# A nanobody against a Chryseobacterium DUF2489 protein

Let us begin with the surface our binder covers. On this DUF2489 domain-containing protein from Chryseobacterium, helices and adjoining loops present a mixture of aromatic rings, polar side chains and exposed backbone. Every structure and binding outcome we discuss is computed, and none is measured.

Here is the target, possibly one domain of the full protein: MNKFDELKRNRFIKKLRSNAIAITTNQIQIHSGYFKMNYLIGRINDIKSLDNIDLDIFKKYYNEIQFHPIGEERKLYNKEYLKKLDSKLELIDKKYKALLNEKCKEIIEKFKDIKDFC

Here is the starting nanobody: EVQLVESGGGLVQPGGSLRLSCAASGFTFSDYDMSWVRQAPGKGLEWVATINKNGSNKDYVDSVKGRFTISRDNAKKSLYLQMNSLRAEDTAVYYCARRDEEDANKYYRGQGTLVTVSS

The two are predicted to dock like this:
Amino acid sequence: MNKFDELKRNRFIKKLRSNAIAITTNQIQIHSGYFKMNYLIGRINDIKSLDNIDLDIFKKYYNEIQFHPIGEERKLYNKEYLKKLDSKLELIDKKYKALLNEKCKEIIEKFKDIKDFC
Amino acid sequence: EVQLVESGGGLVQPGGSLRLSCAASGFTFSDYDMSWVRQAPGKGLEWVATINKNGSNKDYVDSVKGRFTISRDNAKKSLYLQMNSLRAEDTAVYYCARRDEEDANKYYRGQGTLVTVSS
Repeated sequence: MNKFDELKRNRFIKKLRSNAIAITTNQIQIHSGYFKMNYLIGRINDIKSLDNIDLDIFKKYYNEIQFHPIGEERKLYNKEYLKKLDSKLELIDKKYKALLNEKCKEIIEKFKDIKDFC
Repeated sequence: EVQLVESGGGLVQPGGSLRLSCAASGFTFSDYDMSWVRQAPGKGLEWVATINKNGSNKDYVDSVKGRFTISRDNAKKSLYLQMNSLRAEDTAVYYCARRDEEDANKYYRGQGTLVTVSS
């Protein structure tokens, strides 16, 4: 891995950690936070995956909720369709929330000393 | 200045086919998952299909599974929707869309392309 890619990857890992903190401290809407986790993990994996941590739970969760509209976008959707989606989302969140939160805590501790500079 | 421009809509009879295209500019297309959403006349949006950034994972709303195929060409910065066995209930304006990287509440959509399925 060249120096440019190493610095770029470390910047994404630092963003991943910051986002995990935002999720666990309620500084970001939770679904927005989990979408961002999956995006950042993808950007890291495009360069080189992380060793000694299993982040697959975020991908599994994303695959189950990826088409659920969140935030202001929901105003544009059919209300009856949203009601069906929200019922599914509630069940999915019940299954995943505790596991996702614990993985966020693991990320926060594991990458507390990451450096993104030369 | 994310720009998304949909095309390929038109009038088609039930059972027919259309291929929609979306030309993307103003962002690194290959970094983003992309979606098709649609809006039937007088109704709200409905999600149709999503494809991940490298094209390895695709998902569809149940009503279009087996009939519609989402695809992408990252070299051409283009998103596609092949629609087969069209039904009257597929009549809608079709939009390509992506979620913002930093604000997942924000979506980018184009102007849309109208698909009318009628005898």

Numbering runs sequentially along each chain, without an antibody scheme. The nanobody uses its three binding loops, the CDRs, and part of its framework. All changes are in the binder, and I label target residues as such. We compare each mutant with the reference, the best design so far.

## CDR3 and its neighbouring loops

If we make D31->E + Y32->H + R99->Y + E101->I, the reference is predicted to remain the better binder. In the reference's CDR1, D31 forms a salt bridge with target R43, and Y32 grazes target Y39. In CDR3, R99 lies against target F35 and hydrogen-bonds to the target H68 backbone, while E101 bonds to target Y39. The mutant has no reliable placement, so we cannot say which contacts survive.

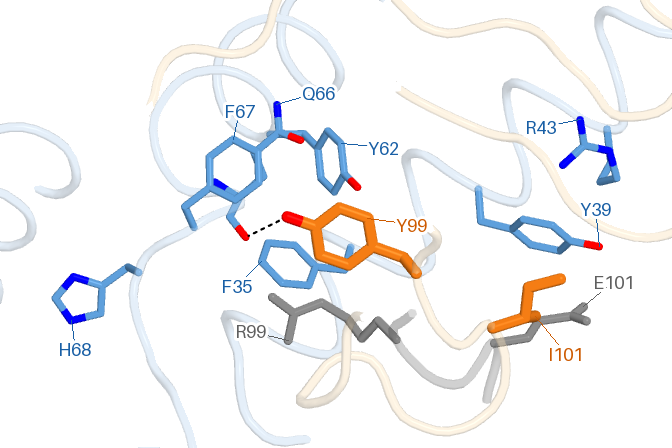
R99->Y + E101->I near target F35, Y39 and H68, with old side chains gray, new ones orange and target residues blue. Here and below, any dashes link polar atoms that lie close in one sampled model; the text follows the consensus of the predictions, so the two can differ.

Per the model, D31->L + N52->G + R99->G + A104->V probably impairs recognition. N52, in CDR2, has no stable partner, but the charged side chains at 31 and 99 go, and valine adds bulk where A104 meets target S32 and F35. Any of these could matter, and the mutant's binding geometry is uncertain.

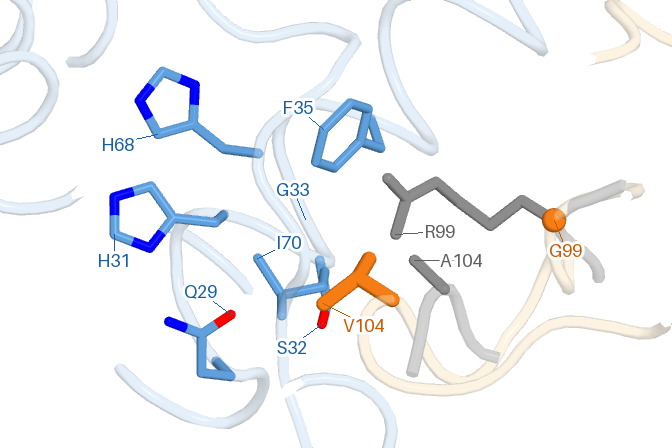
A104->V + R99->G, overlaid on the reference pose, near target S32, F35 and H68.

Carrying Y107->L alone, the binder is expected to attach less firmly. This CDR3 tyrosine rests against target E73. Leucine lacks its flat ring and hydroxyl, a plausible cost, although we have no dependable structure to check.

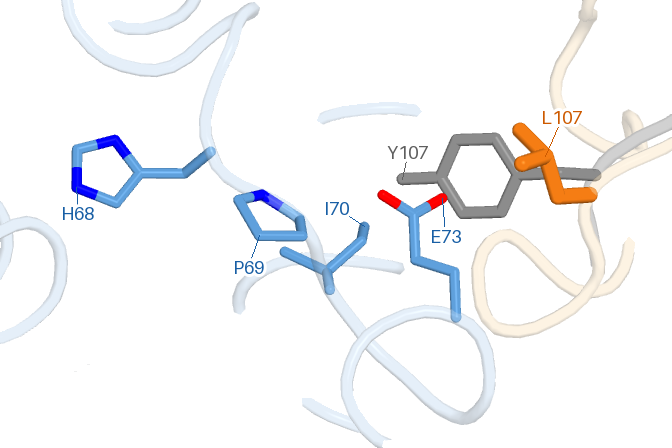
Y107->L beside target P69, I70 and E73.

Against the reference, the E102->Y mutant's predicted hold is looser. E102, also in CDR3, has no lasting contact here, and the mutant cannot be placed with confidence. The contacts leave this result unexplained.

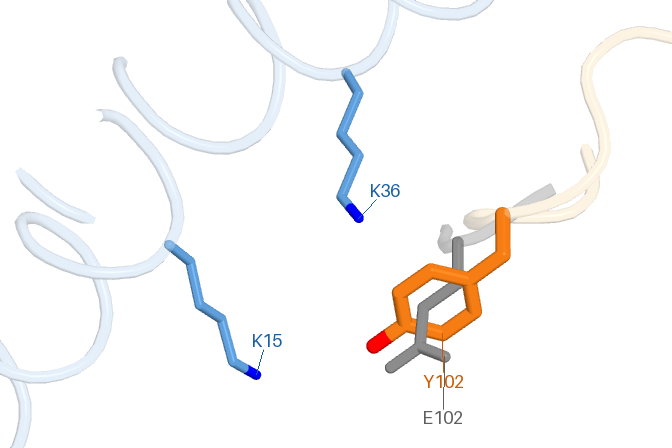
E102->Y, overlaid on the reference pose, with target K15 and K36.

## CDR1 and CDR2

If we make D31->S + N57->R, the mutant is predicted to outperform the reference. Serine gives up the salt bridge to target R43, and in CDR2, arginine packs against target N63 where asparagine made a hydrogen bond. Elsewhere, Y107 gains a bond to the target I70 backbone, K53 loses its salt bridge to target D46, and N105 loses its bond to target S32. Neither change can claim the credit alone, and both enter our new reference.

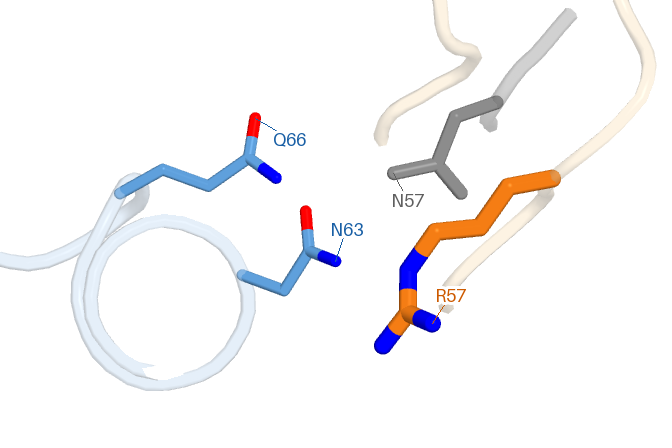
N57->R beside target N63 and Q66.

The model says N52->G + R57->N probably impairs recognition severely. We remove the arginine lying against target N63, and although N52 has no steady partner, glycine there may loosen CDR2. No trustworthy pose emerges to test either idea.

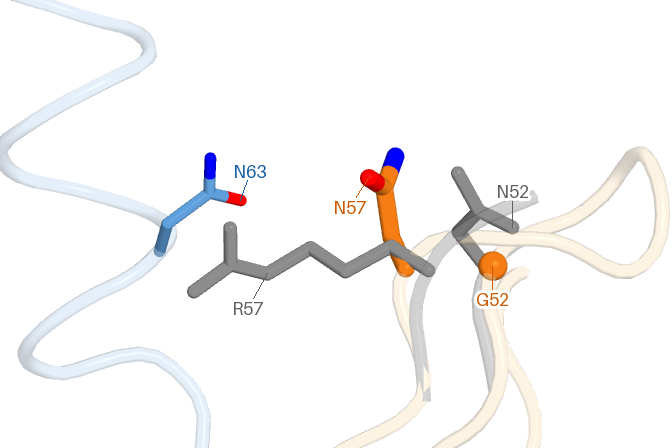
R57->N + N52->G, overlaid on the reference pose, near target N63.

With D33->Q, the binder is expected to attach less firmly. This CDR1 position trades its hydrogen bond to target Y62 for packing and a backbone bond at target Q66, while Y107 loses its bond to target I70. Perhaps the longer side chain shifts how the binder sits.

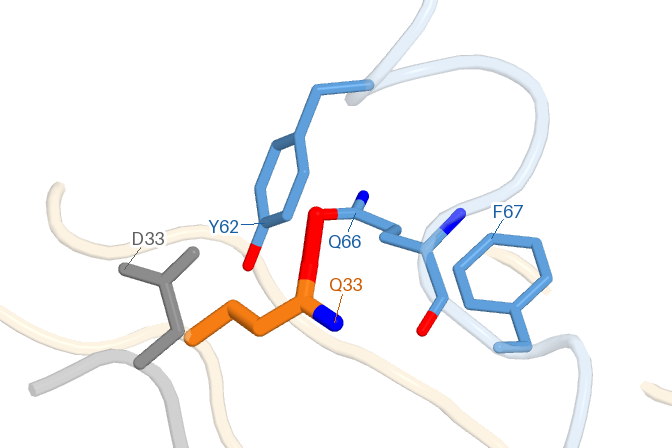
D33->Q among target Y62, Q66 and F67.

## Around target Y39 and the F67 loop

The computed hold of R57->T + R99->H + E101->L + E102->L is far looser than the reference's. In the current reference, R57 meets target N63, R99 bonds to the backbone of target Q66 and H68, and both glutamates lean on target Y39, with E101 also pairing with target R43. Histidine may lack arginine's reach, but the mutant's position is unresolved and no change is isolated.

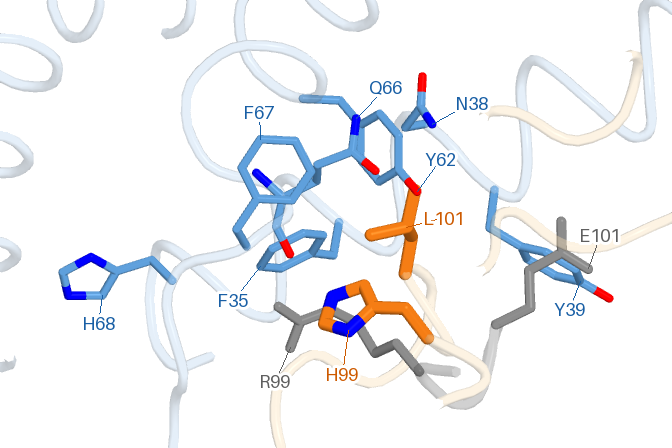
R99->H + E101->L, overlaid on the reference pose, near target F35, Y39, Q66 and H68.

If we choose Y107->R, the reference stays ahead in predicted binding. Arginine keeps the packing against target E73 and adds a salt bridge to it, but loses the bond to the target I70 backbone. Complementary charge apparently does not replace what tyrosine offers.

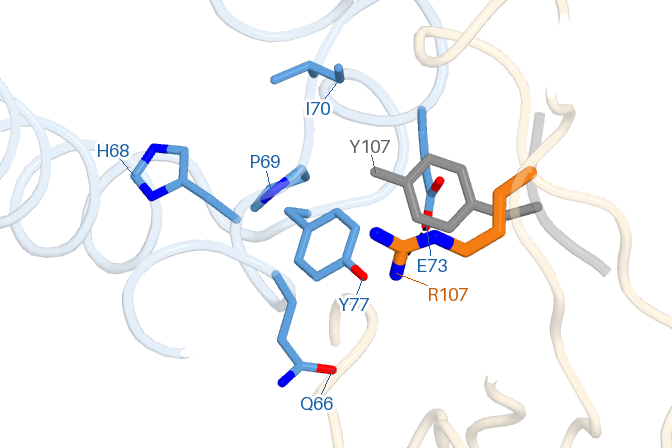
Y107->R near target I70, E73 and Y77.

By the model's account, E101->Y + A104->Y + N105->P + Y107->F probably harms recognition greatly. These CDR3 positions ordinarily touch target F35, Y39, R43, I70, G71 and E73. Tyrosine may crowd position 104, proline restricts the backbone, and phenylalanine lacks a hydroxyl for bonding. Without a credible pose, these remain candidate explanations.

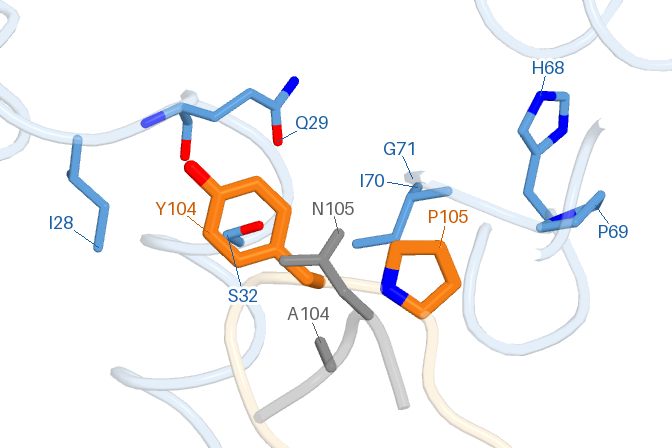
N105->P + A104->Y, overlaid on the reference pose, near target S32, I70 and G71.

Carrying K53->E + R57->Y + R99->V + Y107->K, the binder is expected to attach much less firmly. K53 has no stable partner by now, but R57 contacts target N63, and R99 and Y107 both bond to the target loop's backbone. Replacing them together may undo that grip, though the model cannot settle on an arrangement.

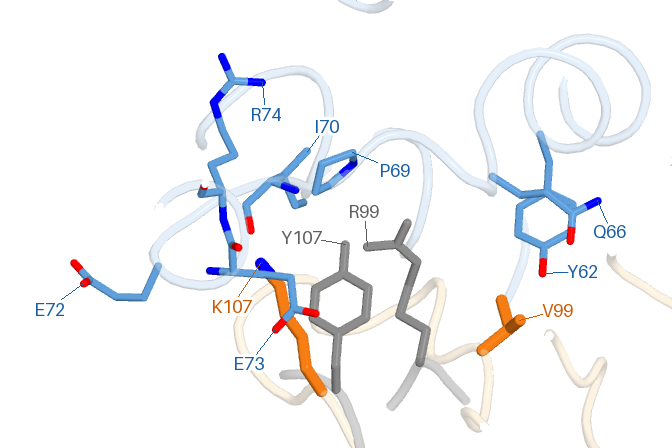
Y107->K + R99->V, overlaid on the reference pose, near target Q66, I70 and E73.

Next to the reference, the D59->E mutant's predicted hold is about the same. This CDR2 position stops resting on target F67, and the bonds from D33 to target Y62 and from Y107 to target I70 disappear. The contacts do not tell us why this costs so little. We keep D59.

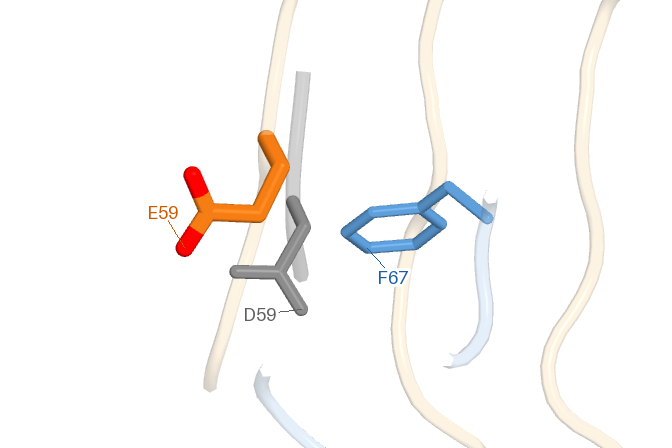
D59->E beside target F67.

If we make E101->L by itself, the mutant overtakes the reference in predicted binding. Leucine stays against target Y39 and gives up the salt bridge to target R43, while N105 regains its bond to target S32. A nonpolar side chain may suit that ring, and it avoids the cost of stripping water from a charge. The same change evidently could not rescue the earlier combination containing it. L101 joins the reference.

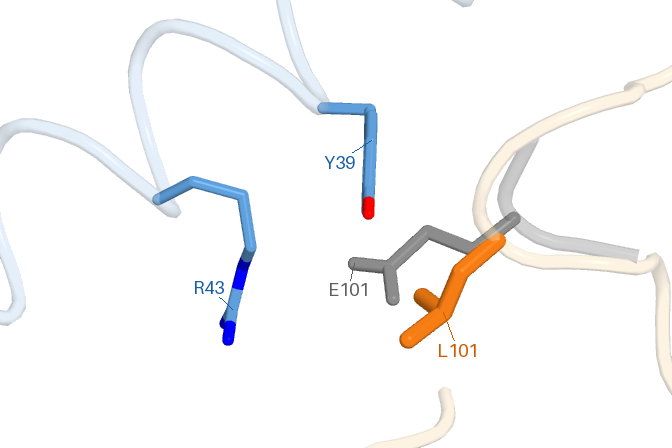
E101->L beside target Y39 and R43.

Per the model, N105->G probably weakens recognition. Asparagine bonds to target S32 and packs against target I70, whereas glycine only skims the target from I70 to E73. A new bond from D59 to target Q66 seems insufficient to offset the missing side chain.

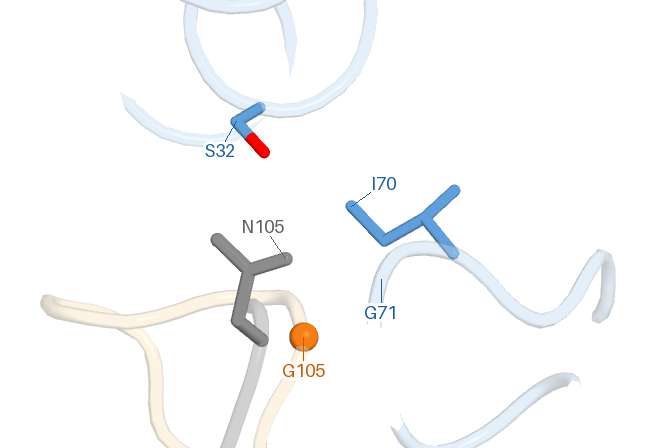
N105->G near target S32, I70 and G71.

## Target N63 and the surface facing CDR3

With R57->F + A104->S, predicted attachment is far weaker. Phenylalanine leaves target N63 and merely brushes target Q66, while serine keeps alanine's contact with target F35. The lost packing is one suspect, and a polar group beside that aromatic ring is another.

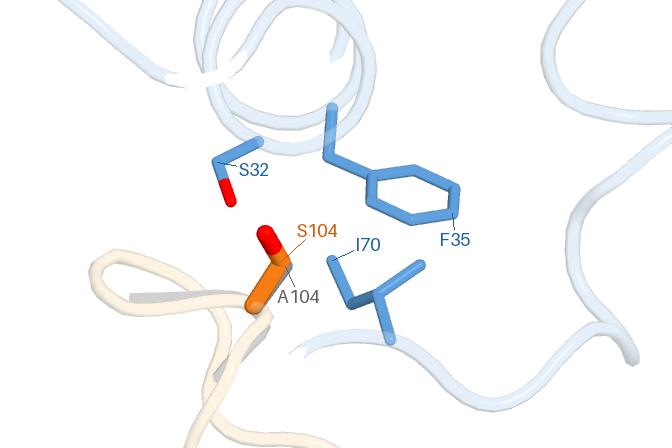
A104->S near target S32, F35 and I70.

Judged against the reference, R57->Q + Y107->M has a much looser modelled hold. Glutamine also leaves target N63, making only glancing contact with target K59. Methionine stays against target E73 but loses the bond to target I70. Both losses may contribute.

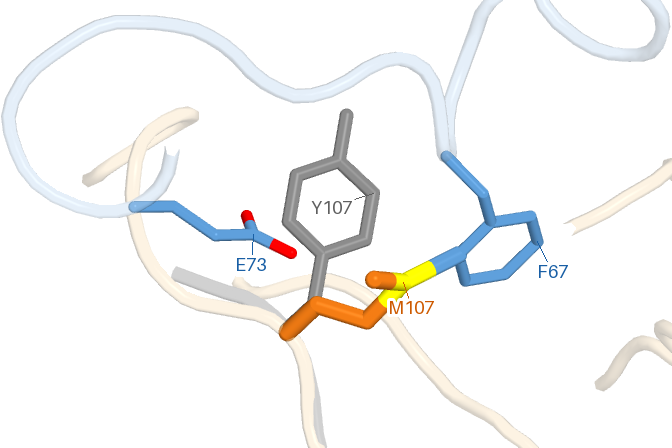
Y107->M near target F67 and E73, with the old binder overlaid on the new pose.

If we make K53->S + R57->N + L101->E + Y107->F, the reference is predicted to be the far better binder. K53 has no steady contact to lose, but we replace the arginine at target N63, undo the favorable leucine at target Y39, and remove the hydroxyl that presumably bonds to target I70. Where this mutant sits is uncertain.

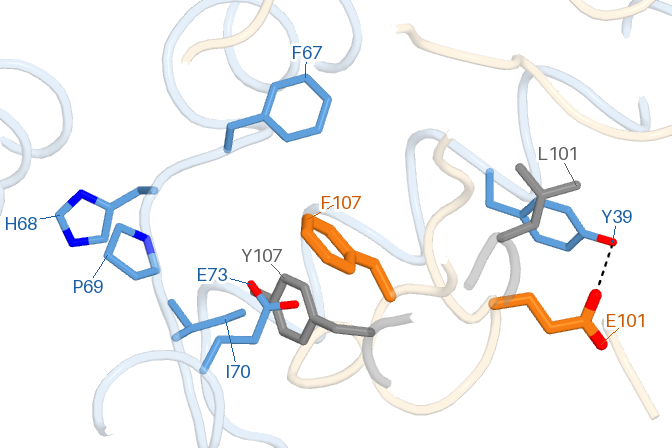
Y107->F + L101->E near target Y39, I70 and E73.

According to the model, D33->N + N54->D + R57->L + N105->Y probably enhances recognition. Position 33 moves its hydrogen bond from target Y62 to target Q66, and position 54, in CDR2, still has no stable partner. Leucine preserves the packing against target N63, suggesting that a positive charge is unnecessary there. Tyrosine keeps the bond to target S32 and spreads across target S32, I70 and G71. That broader contact may help, but the changes arrive together, and we keep them all.

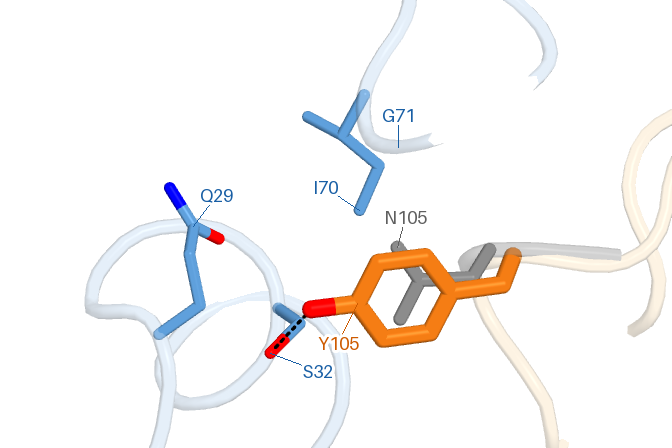
N105->Y among target Q29, S32, I70 and G71.

## The whole interface

That last mutant is our best overall, with predicted binding far better than the start's. It carries D31->S + D33->N + N54->D + N57->L + E101->L + N105->Y.

Here is its sequence: EVQLVESGGGLVQPGGSLRLSCAASGFTFSSYNMSWVRQAPGKGLEWVATINKDGSLKDYVDSVKGRFTISRDNAKKSLYLQMNSLRAEDTAVYYCARRDLEDAYKYYRGQGTLVTVSS

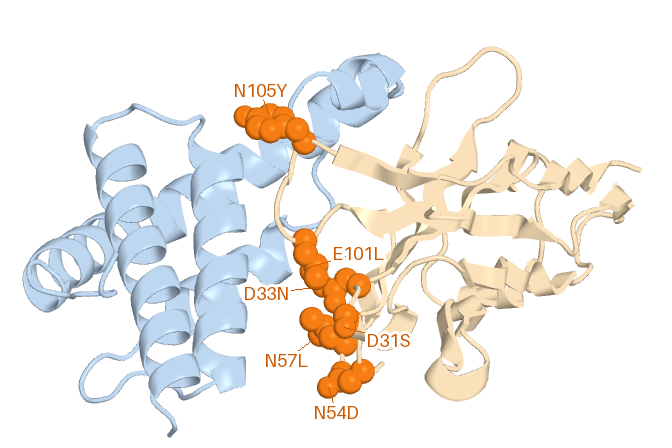
The final complex, with the target pale blue, the binder pale orange and side chains that differ from the start as orange spheres.

So what does this target want? In the confidently modelled final complex, framework L45 pairs backbone to backbone with target L76 and N78, E46 and W47 meet target Y81, W47 also covers target F67, and R109 forms a salt bridge with target E73. None of our mutants tests these positions.

In CDR3, the predictions favor leucine at 101 against target Y39, and tyrosine at 107 to reach target E73 and the target I70 backbone. At 105 they favor a side chain that both packs and bonds to target S32. They also support keeping the long, hydrogen-bonding R99 and the small A104 against target F35, and having leucine or arginine at 57 against target N63, although those positions only ever change in combination. At 33, a short polar side chain seems preferable to glutamine.

The predictions discourage glycine at 105, tyrosine at 102 and every replacement tried for Y107. They also warn us against choosing a side chain for its salt bridge alone: predicted binding falls when position 107 gains one, and rises when position 101 gives one up.